# A nanobody at the surface of a TnsA endonuclease domain

The target is a bacterial TnsA endonuclease N-terminal domain-containing protein.

Target sequence: MDYVVNKFPNRVKAYFNLRLGAPPSWVKKAYPNIPQGYFRVWQRYADAVVVTETAIYLIEAKVHNIKVGPGYLLEYKNLVPQTPELRPYLGRPLHLRLVIPIPDPWVMQTCDQLGIEVDIYQPEWLVPLLKEKHYI

Starting nanobody, numbered sequentially along the chain: QVKLQQSGGGLVQPGGSLRLSCAASESLEDVILAGWYRQAPGNQRELVATITSFGIAIYADSVKGRFTISRDNAKNTVYLQMNNLEPGDTAVYYCNLWKKDPGGFLKRYWGQGTQVTVSS

Folding the sequences together gives this model.
Amino acid sequence: MDYVVNKFPNRVKAYFNLRLGAPPSWVKKAYPNIPQGYFRVWQRYADAVVVTETAIYLIEAKVHNIKVGPGYLLEYKNLVPQTPELRPYLGRPLHLRLVIPIPDPWVMQTCDQLGIEVDIYQPEWLVPLLKEKHYI
Amino acid sequence: QVKLQQSGGGLVQPGGSLRLSCAASESLEDVILAGWYRQAPGNQRELVATITSFGIAIYADSVKGRFTISRDNAKNTVYLQMNNLEPGDTAVYYCNLWKKDPGGFLKRYWGQGTQVTVSS
């Protein structure tokens, strides 16, 4: 949330922890009376989706295990057309963005090769830990 | 558009030293990560060293203890000091910057390449 407020002050819409796509059909067939919340184990959730007048941004923020972030974003991209909340905006260019606190040359190289944007962001609550670990 | 001008390569004997320079056409203030990569004929381009804006450096195992990356923000220049050179260090060396633009995006810029040849 803090990142989105700071980076996109003129946003049209923001979604946090947005469920992407729909549950697989086999889950509905196997468990027809299951509560909707139970499907979370099979669903993908984007940390943030920001809609501007010109684009849609899929945002994954990683503090730990940042190497998996690019893979998550590519999976999320494939689910965007199936996401009802984003239907009004589907004509807009889609940007994938990984937000990490510390530069990682290997992850940044992977993102560059895959067309994923990278942004370095250190929220105030994280700074003491980064200093303790000698990252900054 | 940031332009990177490299210098300092050449032919050197084993055990010798070279200092590579990479002068940027713009300030290094918004450069989040600066680095050096190298590519020998028939090989993929590989990471040699990187340095963050806070001075944290990472080195490939093959160059640790022999190479030192540094940045001089006053001169808008990134350096690679290469000591105790070995024939396996022979490659074209490329400097690389990740710089944040005003829109908040990190952009990647490459230098033109500098040949380093270690030969007796």
């Amino acid at each position: 949330m803090d990142y989105v407020v700071n980076k996109f002050p003129n946003r049209v819409k923001a979604y946090f922890n947005l469920r992407l796509g729909a549950p697989p059909s086999w889950v509905k067939k196997a468990y027809p009376n299951i509560p909707q919340g139970y499907f979370r184990v099979w669903q993908r959730y984007a940390d943030a989706v920001v809609v501007t007048e010109t684009a849609i941004y899929l945002i994954e923020a990683k503090v730990h295990n940042i190497k998996v972030g690019p893979g998550y974003l590519l999976e999320y991209k494939n689910l965007v057309p199936q996401t009802p909340e984003l239907r009004p905006y589907l004509g807009r260019p889609l940007h994938l963005r990984l937000v990490i606190p510390i530069p990682d040359p290997w992850v940044m190289q992977t993102c560059d090769q895959l067309g994923i944007e990278v942004d370095i962001y250190q929220p105030e609550w994280l700074v003491p830990l980064l200093k303790e670990k000698h990252y900054i | 558009q940031v332009k990177l001008q490299q210098s300092g390569g050449g032919l050197v004997q084993p055990g010798g030293s070279l200092r590579l320079s990479c002068a940027a056409s713009e300030s290094l203030e918004d450069v989040i990560l600066a680095g050096w990569y190298r590519q020998a004929p028939g090989n993929q381009r590989e990471l040699v060293a990187t340095i963050t804006s806070f001075g944290i450096a990472i080195y490939a195992d093959s160059v640790k203890g022999r190479f030192t990356i540094s940045r001089d923000n006053a001169k808008n220049t990134v350096y690679l000091q290469m000591n105790n050179l070995e024939p396996g260090d022979t490659a074209v060396y490329y400097c690389n910057l990740w710089k944040k633009d005003p829109g908040g995006f990190l952009k990647r810029y490459w230098g033109q390449g500098t040949q380093v040849t270690v030969s007796s």

All structures and binding outcomes here are computed predictions, with no measured affinities behind them.

## CDR3 and the target's charged residues

Round 1 tests I56Y+R108T. In the binder's CDR2, I56 grazes target H134 and Y135; in CDR3, R108 hydrogen-bonds to target Q109 and forms a salt bridge with D112. When the pair is introduced, the predicted complex is about as tight as before, so the starting design remains the parent sequence. Binder Y56 finds no lasting contact, T108 rests against target D112, and binder Y37 and W110 now pack against Q109. This packing may offset the lost salt bridge.

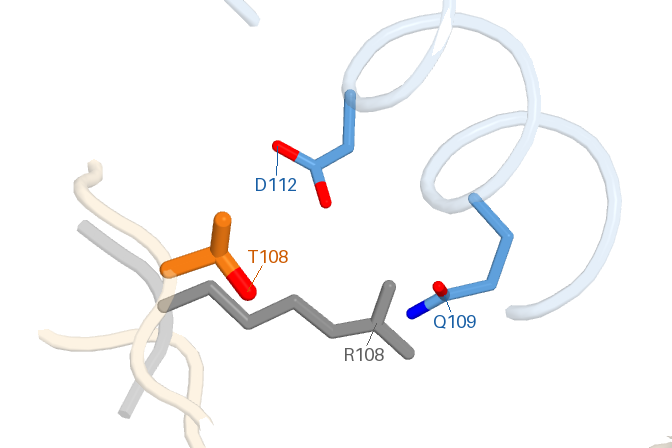
R108T beside target Q109 and D112, with the old side chain gray, the new one orange and target residues blue. Only one of the repeated predictions is pictured each time, with dashes for its possible hydrogen bonds; the discussion ignores those that don't recur across predictions.

Round 2 tests A57T+K100R. Binder A57 has no stable contact, while K100 in CDR3 pairs with target D119 near the like-charged K7. If these mutations are made, the target is expected to find the nanobody a tighter partner, and both are carried forward. Binder T57 stays off the target. R100 keeps the salt bridge and adds a hydrogen bond to the target's I120 backbone, while the binder's G104 backbone bonds to K7. These bonds plausibly outweigh lost packing between binder L106 and target V118.

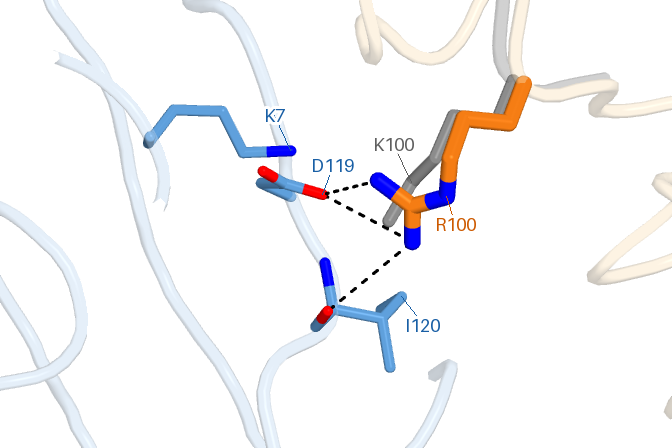
K100R with target K7, D119 and I120.

Round 3 tests I32N+I56P+F105N+R108D. These binder residues contact, respectively, target I120, Y135, R97 and the Q109/D112 pair. The computed verdict is strongly detrimental, and the parent sequence stands. No reliable binding mode emerges. Two nonpolar contacts turn polar, proline constrains CDR2, and an aspartate would face target D112; any of these could contribute.

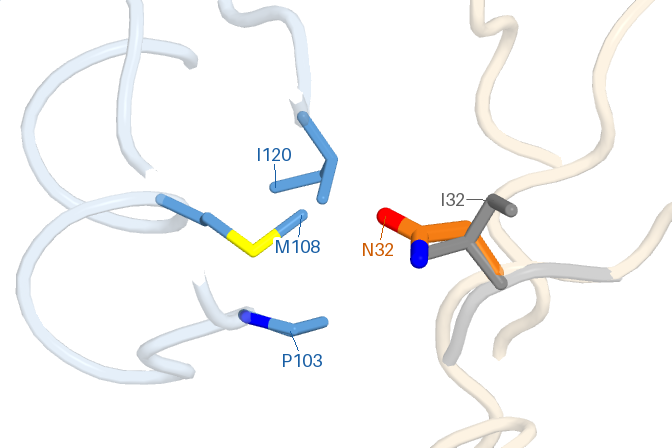
I32N overlaid on the parent's pose, with target P103, M108 and I120.

Round 4 tests L28I+E29A+F54N+R108Q. Binder L28 and E29 in CDR1 have no lasting contacts, F54 in CDR2 lies against target I136, and R108 still engages Q109 and D112. Introducing the set is predicted to raise binding, and all four mutations join the parent sequence. The CDR1 pair stays off the target, and N54 only brushes it. Binder Q108 hydrogen-bonds to both Q109 and D112, framework Y37 bonds to and packs against Q109, and W98 shifts its packing from target D112 to V118. A neutral amide seems sufficient at 108, though its own contribution is not isolated.

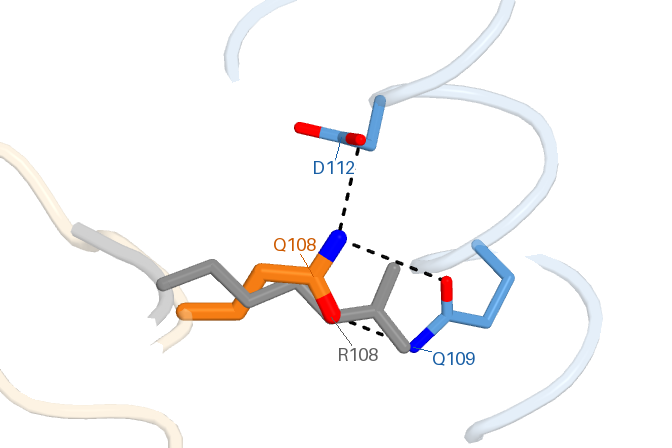
R108Q with target Q109 and D112.

## The proline patch and the neighboring strand

Round 5 tests L33K+T50F+I56N+F105Y. Binder L33 in CDR1 sits against target P103, P105 and M108, and T50 in CDR2 also meets P105. I56 skims target H134 and Y135, while F105 lies on R97 and E117. The combination probably impairs binding severely and is dropped. The complex cannot be modelled with confidence. A charge in the nonpolar patch and a bulky ring against target P105 are both suspects.

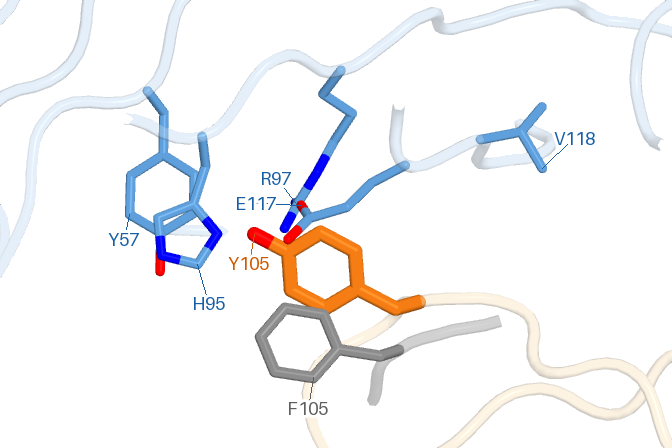
F105Y overlaid on the parent's pose, with target Y57, H95, R97, E117 and V118.

Round 6 tests L33I+F105R+L106A. Binder L33 and F105 start as in round 5, and L106 in CDR3 packs against target V118. With these mutations, the modelled complex is much weaker, and the parent sequence is kept. The binder shifts, and I33 reaches only target P105. Binder R105 forms a salt bridge with target E117 but approaches the positive R97, while A106 bonds backbone to backbone with V118. Framework contacts from Y37 and L47 also go, suggesting that the new polar bonds cannot replace the packing.

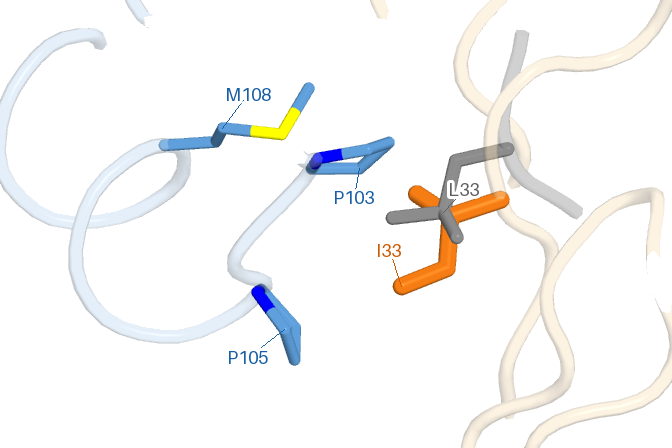
L33I with target P103, P105 and M108.

Round 7 tests I32L+G104Y+L106F. Binder I32 touches target I120, the G104 backbone bonds to K7, and L106 covers V118. The target is expected to find this variant a far looser partner, so it is set aside. Binder L32 reaches target P103 and I120, F106 moves onto D119 and I120, and Y104 has no stable contact. The bond from binder R100 to the I120 backbone also disappears. Larger side chains may distort the fit of CDR3.

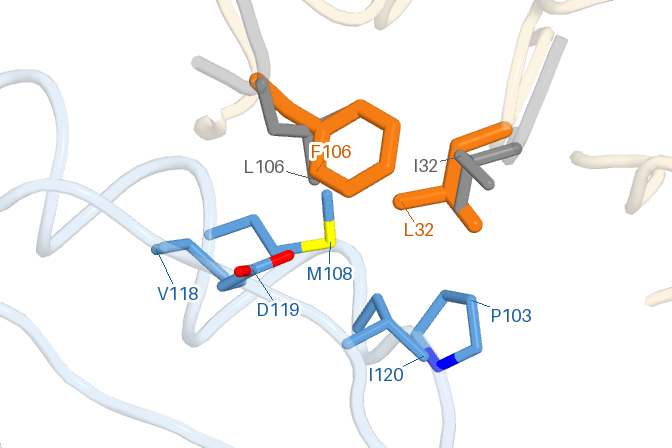
L106F and I32L with target P103, M108, V118, D119 and I120.

Round 8 tests L33V+W98V+G104Y. Binder L33 fills the proline patch, W98 in CDR3 lies against target M108 and V118, and G104 bonds to K7. The predicted effect is very harmful, and nothing is retained. The nanobody docks differently: V33 meets target P103 and I120, V98 hardly reaches M108, and Y104 lies across R97, E117 and D119, its backbone bonded to V118. Shrinking two nonpolar residues probably undermines the original fit, though G104Y may share the blame.

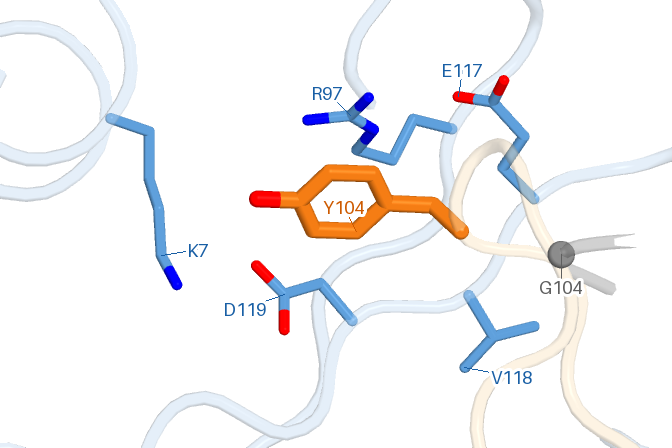
G104Y with the old binder overlaid on the new pose, showing target K7, R97, E117, V118 and D119.

## Around target D119 and I120

Round 9 tests T52S+S53I+R100Y. In CDR2, T52 grazes target P103 and S53 makes no lasting contact. Binder R100 holds target D119 and the I120 backbone, close to K7. Introducing these mutations is predicted to strengthen binding, and they enter the parent sequence. Neither new CDR2 residue holds the target, while Y100 hydrogen-bonds to both D119 and the I120 backbone. Keeping both partners without a positive charge beside K7 may explain the gain, despite some lost packing by binder I32, W98 and F105.

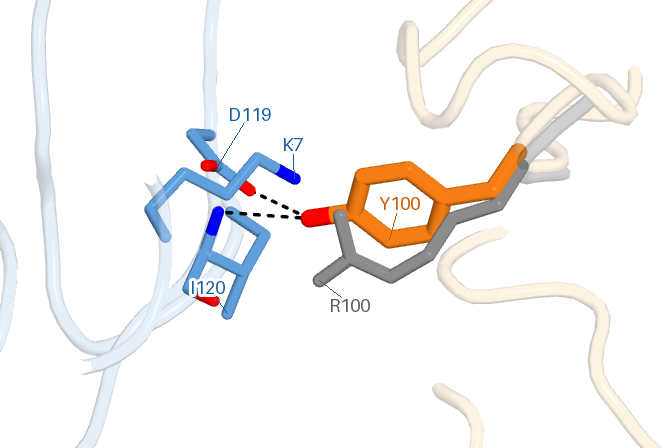
R100Y with target K7, D119 and I120.

Round 10 tests N54G+I56L+Y100W+L106E. Binder N54 and I56 lightly touch the target's C-terminal residues, Y100 bonds to D119 and I120, and L106 rests on V118. The mutations probably weaken binding greatly and are discarded. No dependable pose is found. Tryptophan lacks tyrosine's hydroxyl, and glutamate would put a charge against target V118, near the acidic E117 and D119.

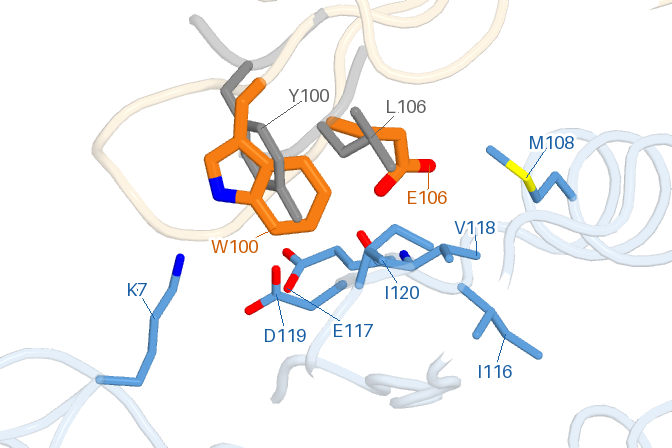
Y100W and L106E overlaid on the parent's pose, with target K7, M108 and I116 through I120.

## The target helix and the base of CDR3

Round 11 tests L33M+N96P. Binder L33 contacts target P103, P105 and M108, and N96 at the base of CDR3 just reaches Q109. When both are replaced, the predicted complex is far weaker, and the parent sequence stays. Binder M33 keeps all three contacts, while P96 has none. Binder Y37 and R45 gain hydrogen bonds, but Q108 loses both of its own and F105 leaves target E117. Proline may be reshaping the loop.

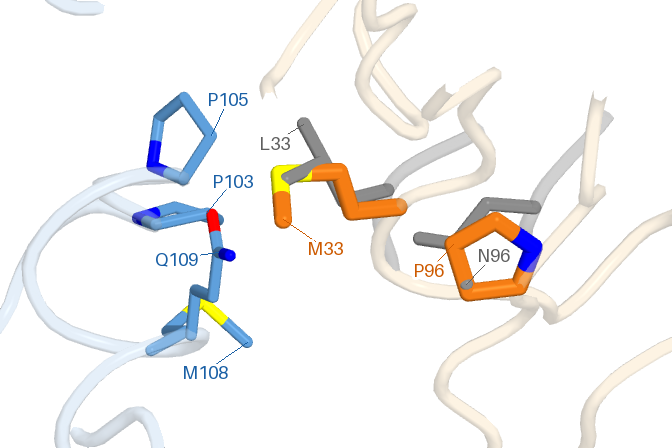
L33M and N96P with target P103, P105, M108 and Q109.

Round 12 tests A29E+L33M+Y100R+F105Y. Binder A29 is off the target, L33 occupies the proline patch, Y100 bonds to D119 and I120, and F105 lies on E117. The target is expected to find this a looser partner, so the mutations are not kept. Binder E29 makes no contact, M33 again preserves the packing, and Y105 adds a hydrogen bond to target Y57. R100 regains the D119 salt bridge along with the like charge near K7. That repulsion may matter, but the contacts do not clearly explain the decline.

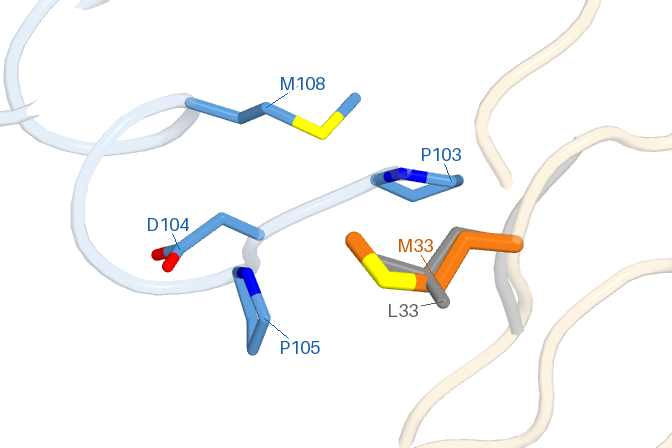
L33M with target P103, D104, P105 and M108.

## CDR3 along the target strand

Round 13 tests I56V+L106W. Binder I56 brushes target H134 and Y135, and L106 packs against V118. The computed verdict is detrimental, leaving the parent sequence unchanged. Binder V56 behaves like isoleucine, while W106 lies over target D119 and I120 and bonds to the V118 backbone. Binder Y100 trades its I120 bond for one to K7, and the G104 backbone switches from K7 to target R97. The large ring seems to rearrange the loop.

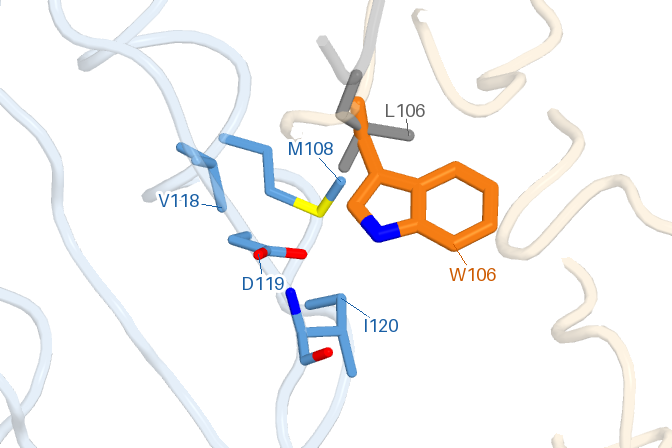
L106W with target M108, V118, D119 and I120.

Round 14 tests Y100M+L106M, replacing the binder residues that bond to target D119 and I120 and pack against V118. Introducing both is predicted to lower binding sharply, and neither is kept. The pose shifts, with binder M100 on target Q122 and M106 on P103 and I120. Binder G104 leaves K7, and F105 leaves E117. Without the tyrosine's hydrogen bonds, CDR3 may slide along the strand.

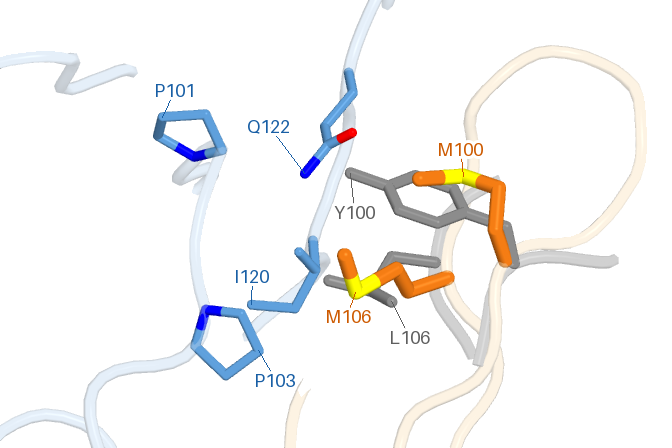
L106M and Y100M with the old binder overlaid on the new pose, showing target P101, P103, I120 and Q122.

Round 15 tests Y100W+L106F, starting from the same contacts with target V118, D119 and I120. The pair probably impairs binding and is dropped. Binder W100 packs against D119 without hydrogen bonding, F106 covers D119 and I120, and G104 again swaps K7 for R97. The resemblance to round 13 suggests that an aromatic residue at binder position 106 displaces the loop.

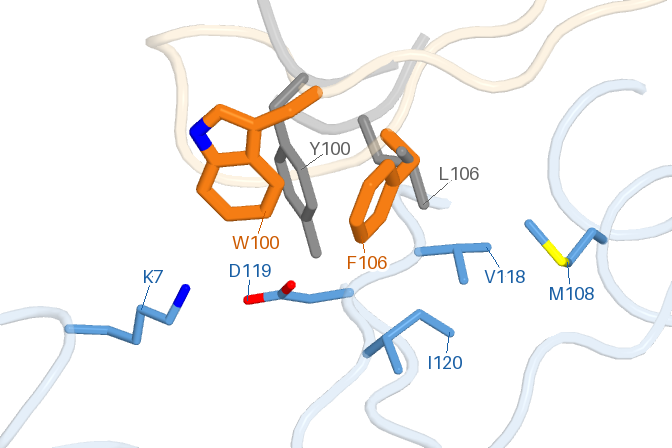
L106F and Y100W with target K7, M108, V118, D119 and I120.

## What the target asks of a binder

The best design comes from round 9 and carries L28I+E29A+T52S+S53I+F54N+A57T+K100Y+R108Q. It is predicted to bind far better than the starting nanobody, with a confidently modelled interface.

Final sequence: QVKLQQSGGGLVQPGGSLRLSCAASESIADVILAGWYRQAPGNQRELVATISINGITIYADSVKGRFTISRDNAKNTVYLQMNNLEPGDTAVYYCNLWKYDPGGFLKQYWGQGTQVTVSS

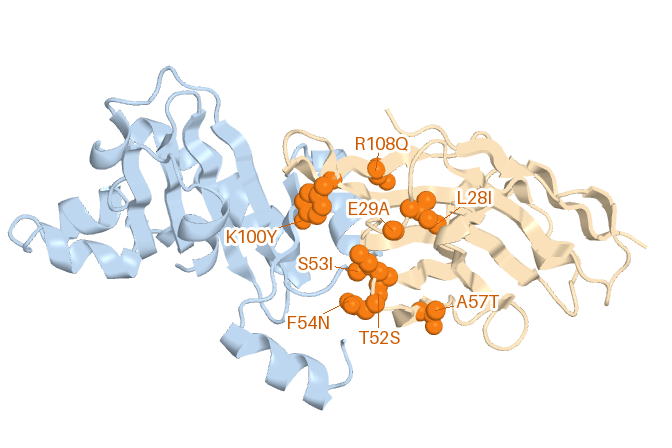
The final complex, with the target pale blue, the binder pale orange and side chains that differ from the start as orange spheres.

The predictions favor a largely nonpolar cover for target P103, P105, W106 and M108, supplied by binder I32, L33, L47, T50, I58 and W98. Along the target strand, they favor binder F105 on E117, the medium-sized L106 on V118, and glycine at 104, whose backbone bonds to K7.

At the polar sites, the predictions favor neutral hydrogen-bonding side chains: binder Y100 for target D119 and the I120 backbone, and binder Q108 for target Q109 and D112, with Y37 packed alongside. Neither starting salt bridge appears necessary.

Because mutations come in groups, the cautions are inferences. In the binder, the predictions argue against charged or β-branched residues at 33, a smaller side chain at 98, proline at 96, bulk at 104, aromatic or acidic residues at 106, and side chains at 100 that give up the hydrogen bonds to the target strand.